Student: The target is a DKNYY family protein from Vibrionaceae.

Target sequence: MNFRAYSFISVGAVLSAVYTCHAYAADSIRPYKTEQQKVVYQRYSNHPAKTLSGAKAEDFELLYKGDFAVGASSGNYYCNAEKLPSGLDTQSARILDNFLVTNVGSFASCKRTVDIDLENFQALNHPFFRNGDTILLVTGEVLKGADGKTFKSAFGQGYDAKHYFYVAKDTVTIPYQKQVKLYDECSGWAAVDNKSYYSGEARGDVDAASFKCLTFNASADKKGFLIAGKRSLKFPSDVNMKALKVLQDNFITDGHYVWFAGISPYFFKGIQAKTAQVKGMTISDGQQRWRCENSQTDDQPMCEKQ

Starting minibinder: MADAIRSSLMAQAGKILKNFNLGKFKDAKAFLKAVFQEMKLPYVTSVDVDKLEEDEEEYNDVDEVWQLLKELQK

A model of the two together, with the target as the first chain:
């Protein structure tokens, strides 16, 4: 599921929105509770409860519930448990994704961030937001050195006219001269000046010319599979890289051979690729039948003949 | 606080729901370890899974996602 930019949401008395996964959480979550005369913030019962300073149970009102919550009491406004600056005008306040934009400041998940110009504020691929000439991250941090005007993104990575960026806890920034190609189909891969990078690190061991994205965690070059960036099962010498594709889920074919590209990839020797059919986690060509699993340890076979 | 780890996991909720039996994990650490092994997500790739418990905010963010998605998978 991919989160996308949505219309801004008014913080006023009646809230409605075009929803994503964030909205389904709102129905099951009771972020504010009253205890005697006080209001506490507790998103989940196993999280610490925090008292809202200056809030009174008798006049508390929930204004918004989503990735964060907004409440009001006794002339004060709260983002989660944090009291917002005085003078907030709820009629002009707007919410997009995890950002609250108000006349008294802008906040990313209730943490103060730089000023946001709503006319030039746009959600891009996670975790990026265009804020005019700058890029904000979902954390509210400005992506240092990024030019928002030229920025292009994929999941977790992007580039502008001069630099490639890979976003982690510490962002990796790499200048380039020629070009950047972002791979959307497989996590963490890019070509920067025609050289392979994984998670912001150069991969001289990967042949960029033959490189293919297959699934979110599986890719390949002419030598074989790369699973979550790690070199894995080698290809037979006659693999058809040009025809290499996802058959279904983690089942991969080049039209002649079939593999399962899990954490411990499996080569189905003898399966007839032209007649092979995938149903759920089972592949069969009418002669052989195999069942595979997507997860767990690499000291157990992921695929078993049936 | 910024909950970038939770946000990153939720951005791929559909793939997590499709590819894991979330009820089989014994705790949030087991959940994250499985996700870490199979997916490279922003902010999650920077987490030291073996030391997840040492950062209460990180643990709470991961646990929140696991509990929500586990309930949805039922």
């Amino acid at each position: 599921m991919n989160f996308r930019a949505y219309s801004f949401i008014s913080v006023g008395a009646v809230l409605s929105a075009v929803y994503t996964c964030h909205a389904y959480a709102a129905d099951s979550i009771r972020p504010y509770k009253t205890e005697q005369q006080k209001v506490v913030y507790q998103r989940y019962s196993n999280h610490p409860a925090k008292t809202l300073s200056g809030a009174k149970a008798e006049d508390f009102e929930l204004l918004y519930k989503g990735d964060f919550a907004v409440g009001a009491s006794s002339g004060n406004y709260y983002c989660n448990a944090e009291k917002l600056p005085s003078g907030l005008d709820t009629q002009s306040a707007r919410i997009l994704d995890n950002f609250l934009v108000t006349n008294v400041g802008s906040f990313a998940s209730c943490k103060r961030t730089v000023d946001i110009d709503l006319e030039n504020f746009q959600a891009l691929n996670h975790p990026f937001f265009r804020n005019g000439d700058t890029i904000l991250l979902v954390t509210g941090e400005v992506l240092k050195g990024a030019d928002g005007k030229t920025f292009k993104s994929a999941f977790g990575q992007g580039y502008d006219a001069k630099h490639y960026f890979y976003v982690a806890k510490d962002t990796v920034t790499i200048p380039y001269q020629k070009q950047v190609k972002l791979y959307d189909e497989c996590s963490g891969w890019a070509a920067v000046d025609n050289k392979s990078y994984y998670s912001g690190e150069a991969r001289g061991d990967v042949d960029a010319a033959s490189f293919k994205c297959l699934t979110f965690n599986a890719s390949a070059d002419k030598k074989g599979f790369l699973i979550a960036g790690k070199r894995s099962l080698k290809f037979p010498s006659d693999v058809n890289m040009k025809a290499l594709k996802v058959l279904q889920d983690n089942f991969i074919t080049d039209g002649h051979y079939v593999w399962f590209a899990g954490i411990s990839p499996y080569f189905f020797k003898g399966i007839q690729a032209k007649t092979a059919q995938v149903k759920g986690m089972t592949i069969s060509d009418g002669q052989q039948r195999w069942r595979c699993e997507n997860s767990q340890t690499d000291d157990q076979p992921m695929c078993e003949k049936q | 606080m910024a909950d970038a780890i939770r946000s990153s996991l939720m951005a791929q909720a559909g793939k997590i729901l499709k590819n894991f039996n979330l009820g089989k994990f014994k705790d949030a650490k087991a959940f994250l370890k499985a996700v870490f092994q199979e997916m490279k997500l922003p902010y999650v790739t920077s987490v030291d899974v073996d030391k997840l418990e040492e950062d209460e905010e990180e643990y709470n963010d991961v646990d929140e996602v696991w509990q929500l998605l586990k309930e949805l998978q039922k």

All structures and binding outcomes discussed here are computed predictions, not measurements.

The first variant is Y43L. In a binder loop, Y43 rests against target P127, V138, T139 and V167. Compared with the start, does predicted binding improve?

Tutor: No, it declines, so the start remains the current lead. The variant cannot be placed on the target with confidence. Leucine is hydrophobic too, but probably cannot cover this patch as a broad aromatic ring does.

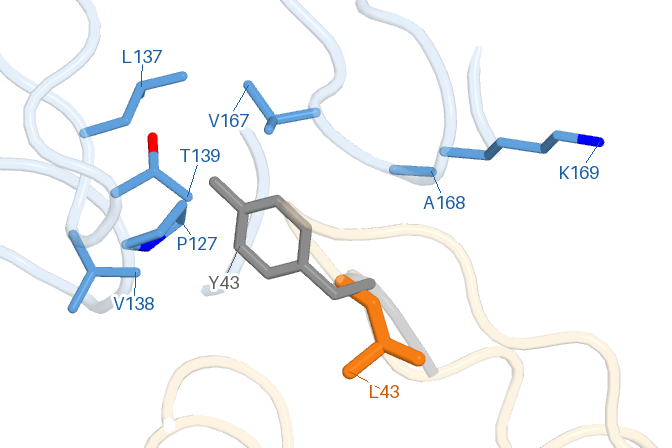
Y43L near target P127, V138, T139 and V167, with the old side chain gray, the new one orange and target residues blue. The close-ups each come from a single predicted structure, whose polar contacts are dashed; the discussion ignores those that don't recur across predictions.

Student: Binder loop residue K40 touches target S187 and Y198, with a backbone hydrogen bond to S187. Would K40S be expected to raise or lower binding?

Tutor: Raise it, most likely, and by a lot. This becomes the current lead. S40 keeps those contacts and adds hydrogen bonds to target Y166 and S199. Its short side chain seems to put a hydroxyl among polar partners that lysine's long arm overshoots.

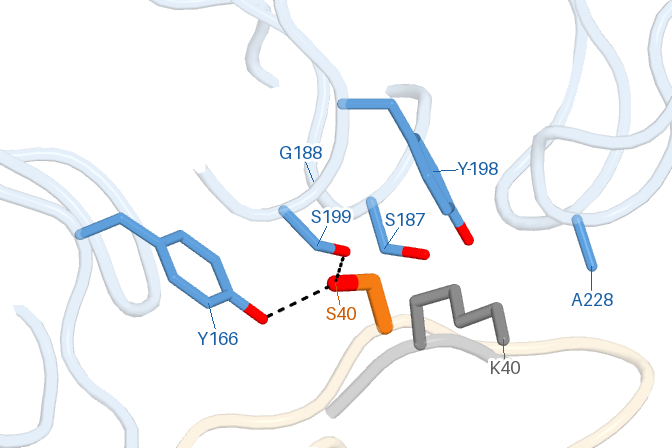
K40S with target Y166, S187, Y198 and S199.

Student: In the same binder loop, P42 nestles against target P127, F155, G156 and V167. Is predicted binding diminished in the P42I variant?

Tutor: Yes, greatly diminished, so proline stays. No reliable pose emerges. Proline's compact ring may fit this surface while restraining the loop, and branched isoleucine could disturb both roles.

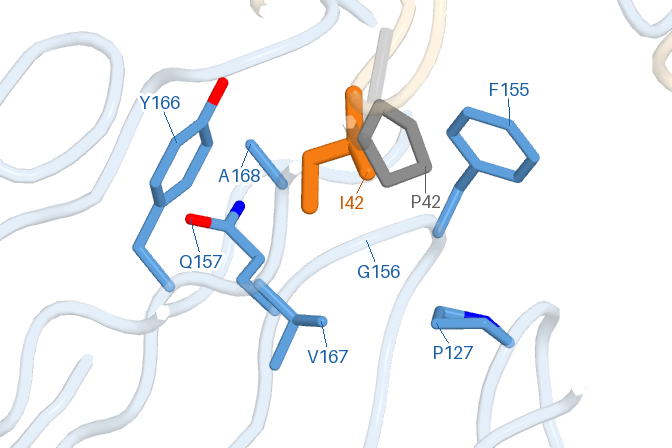
P42I with target P127, F155, G156 and V167.

Student: N60, in the binder's third helix, lies against target H47. Is N60E predicted to improve on the current lead?

Tutor: No, it is a large step backward, and the swap is dropped. The binder's placement becomes uncertain, so there are no new contacts to read. A longer, charged side chain may simply fit this spot less well than a small neutral amide.

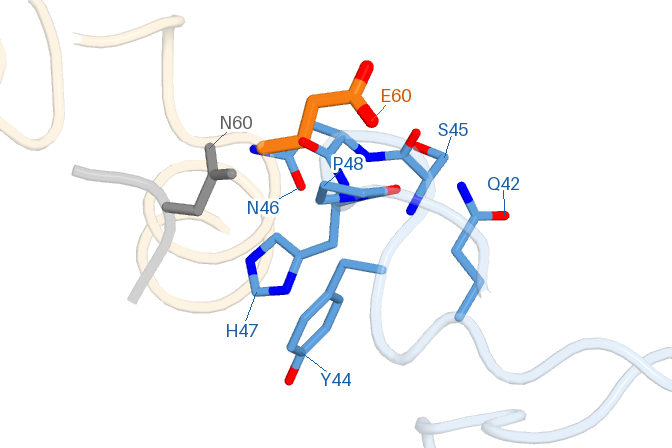
N60E laid onto the earlier design's pose, with target Y44, N46 and H47.

Student: E38, in the binder's second helix, hydrogen-bonds to target N217 and touches I263. What is the predicted effect of E38N on binding?

Tutor: Positive. It joins K40S in the current lead. N38 still bonds to target N217 and now sits against it and F216, suggesting that the shorter amide settles more snugly there. Other shifts may contribute: binder R6 gains hydrogen bonds to target Y44 and the D67 backbone, and binder K15 to the target's E185 backbone, though binder T45 loses its bond to target Y166.

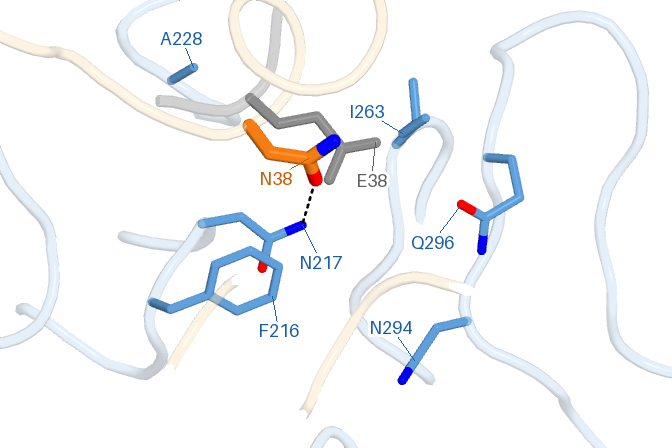
E38N with target F216, N217 and I263.

Student: A4, in the binder's first helix, only grazes target V138 and T139. A4M: good idea or bad idea for binding?

Tutor: Neither, really. Predicted binding holds steady, and A4 stays. Methionine does lie against both residues, and binder D48 gains a salt bridge to target K169. But binder S40 loses contact with target Y198, and binder P42 with target P127, so the changes may cancel.

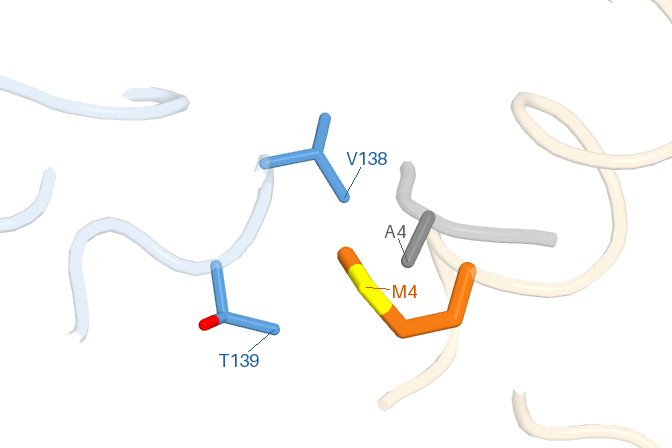
A4M with target V138 and T139.

Student: Back at binder P42, still against target P127, F155, G156 and V167, does P42W improve predicted binding over the current lead?

Tutor: No, it declines sharply, and proline is kept. Tryptophan touches target Y166 in place of proline's partners, and nearby binder S40 loses target Y198. As with isoleucine, the likely trouble is extra bulk and the loss of proline's hold on the loop's shape.

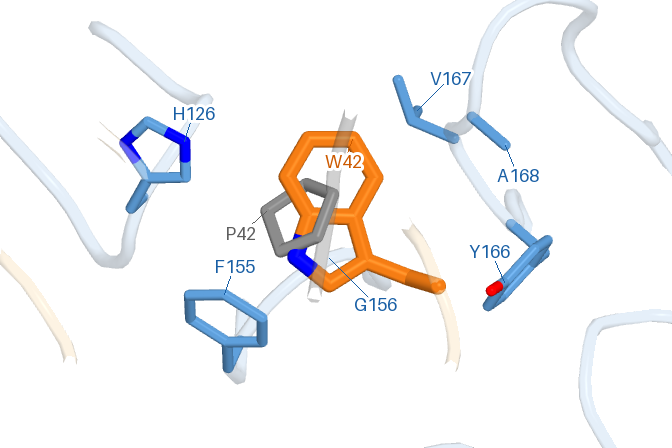
P42W, with the old binder laid onto the new pose, near target F155, G156, Y166 and V167.

Student: D61, in the binder's third helix, hydrogen-bonds to target Y44. Would D61I be expected to raise or lower binding?

Tutor: Neither; it would likely leave binding about unchanged, so D61 remains. Isoleucine leans on Y44 instead of bonding to it. Tyrosine offers both a hydroxyl and a ring, which may let either kind of contact serve.

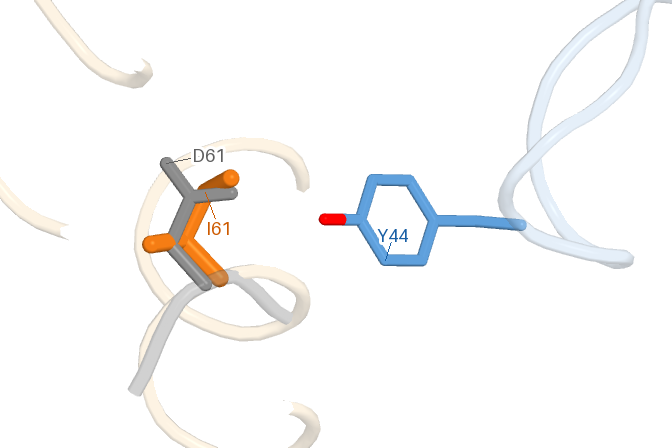
D61I with target Y44.

Student: A2, in the binder's first helix, makes no lasting contact with the target. Is predicted binding diminished with A2G?

Tutor: No, it is about the same, and the current lead stands. Glycine makes no steady contact either, so removing the methyl group probably costs the interface little. Binder M10 picks up contact with target H22, without evident benefit.

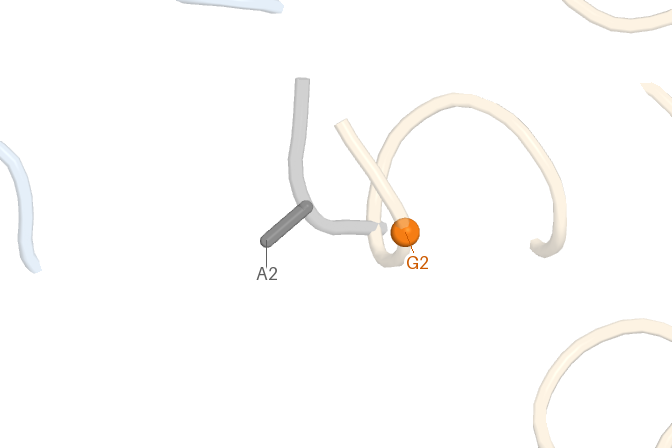
A2G, with no target residue close enough to draw.

Student: Binder loop residue Y43 now lies against target P127, V138, T139, V167 and A168. Is Y43F predicted to be an improvement?

Tutor: No, roughly equal, so tyrosine stays. Phenylalanine covers much the same patch, reaches target L137 and forms backbone-to-backbone hydrogen bonds with target V167 and K169. Set beside the poorer leucine variant, this suggests that the aromatic ring matters and the hydroxyl is dispensable.

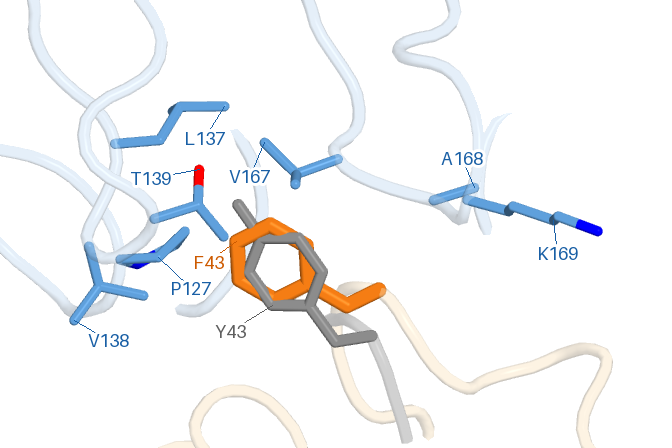
Y43F with target P127, L137, V138, T139, V167 and K169.

Student: N21, in a binder loop, makes a backbone hydrogen bond to target Q296. What is the predicted effect of N21H on binding?

Tutor: Negative, and strongly so. N21 is kept. The variant has no trustworthy pose, and a backbone contact does not explain such sensitivity to the side chain. Perhaps asparagine supports the loop's shape.

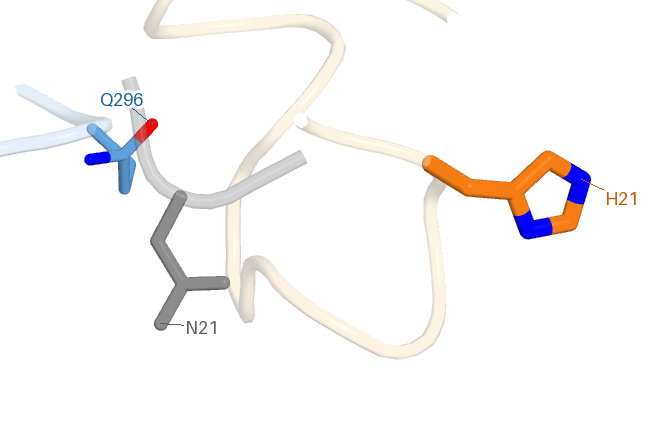
N21H laid onto the earlier design's pose, with target Q296.

Student: K18, in the binder's first helix, just brushes target N294. K18R: good idea or bad idea?

Tutor: Bad idea by the prediction; binding drops steeply, so lysine stays. The complex is no longer modelled with confidence. The swap preserves the positive charge, and lysine's faint contact does not account for so large a loss.

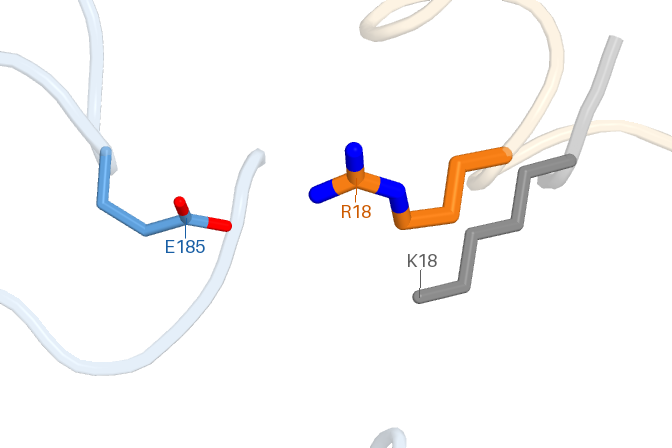
K18R laid onto the earlier design's pose, with target E185.

Student: In the current lead's third helix, N60 touches target Y44 and hydrogen-bonds to N46 and H47. Does N60L improve predicted binding?

Tutor: No, it declines a great deal, and N60 stays. Leucine holds no steady contact. Binder Y59 meets target Y44 and N46 instead, while binder R6 and K15 lose hydrogen bonds to the target. Since glutamate also fares badly, this site seems to need a short, neutral side chain that can hydrogen-bond.

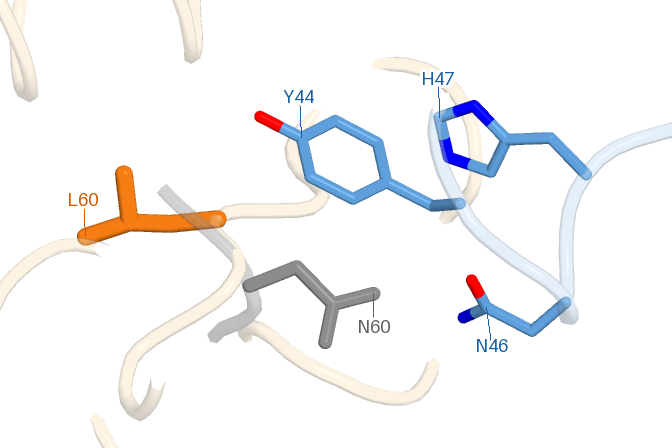
N60L with target Y44, N46 and H47.

Student: F36, in the binder's second helix, scarcely reaches target A228. Would F36K be expected to raise or lower binding?

Tutor: Raise it, most likely, and the swap enters the current lead. Yet K36 has no stable contact with the target. Binder S40 regains its packing against target S187, while binder R6, K15 and N38 each give up some contact. That leaves the gain unexplained, though an indirect effect on the neighboring loop is possible.

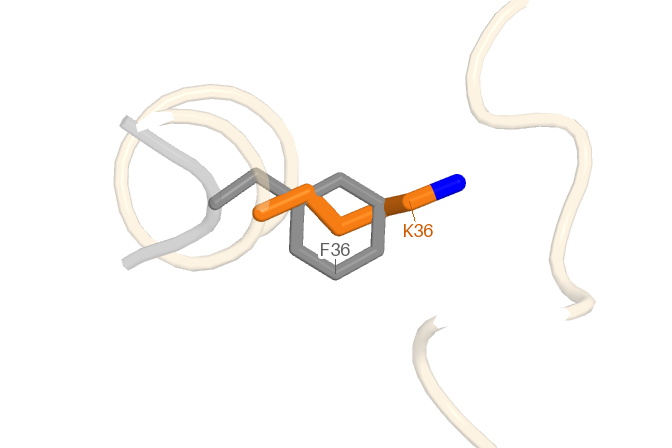
F36K, with no target residue close enough to draw.

Student: E64, in the binder's third helix, forms a salt bridge with target R43 and a hydrogen bond to Y44. Is predicted binding diminished with E64W?

Tutor: No, it is undiminished, but no better, so E64 stays. Tryptophan spreads across target H22, I29, Y44 and H47. Binder K18 gains a salt bridge to target D249, while binder N60 loses its bond to target H47. The new contacts may roughly repay the lost polar ones.

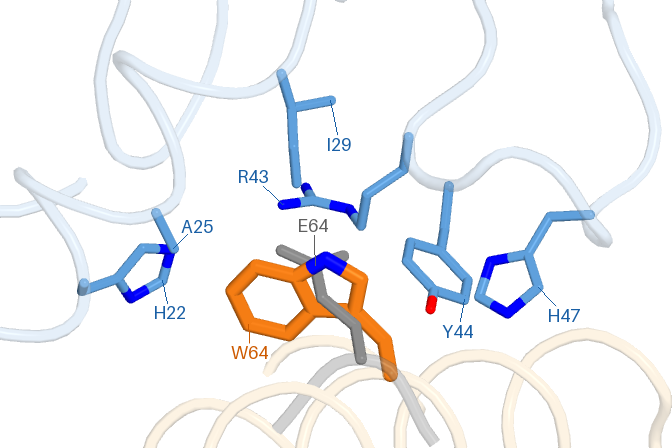
E64W with target H22, I29, R43, Y44 and H47.

Student: Which design ranks best overall?

Tutor: The one carrying K40S, E38N and F36K. It is predicted to bind far better than the start, with a confidently modelled interface.

Final sequence: MADAIRSSLMAQAGKILKNFNLGKFKDAKAFLKAVKQNMSLPYVTSVDVDKLEEDEEEYNDVDEVWQLLKELQK

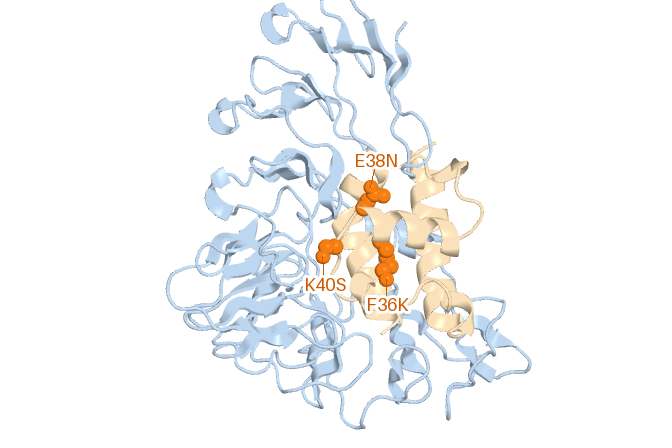
The whole final complex, with the target pale blue, the binder pale orange and side chains that differ from the start as orange spheres.

Student: What does this target want from a binder?

Tutor: The predictions favor a closely fitted stretch from binder position 38 to 43. That means a short amide at 38 for target F216 and N217, and a small hydroxyl at 40 for target Y166 and S199. It also means proline at 42 against target P127, F155, G156 and V167, and an aromatic ring at 43, tyrosine or phenylalanine, over target P127, T139 and V167.

On the binder's third helix, they favor asparagine at 60, bonding to target N46 and H47. Binder positions 61 and 64 are more forgiving, each accepting either polar bonding or hydrophobic contact around target Y44. Lysine is preferred to phenylalanine at binder position 36, for unclear reasons.

The predictions argue against bulkier residues at binder position 42, leucine at 43, and glutamate or leucine at 60. They also disfavor K18R and N21H, so a lightly engaged position is not necessarily free to change. And extra hydrophobic contact alone, as with A4M or E64W, brings no predicted gain.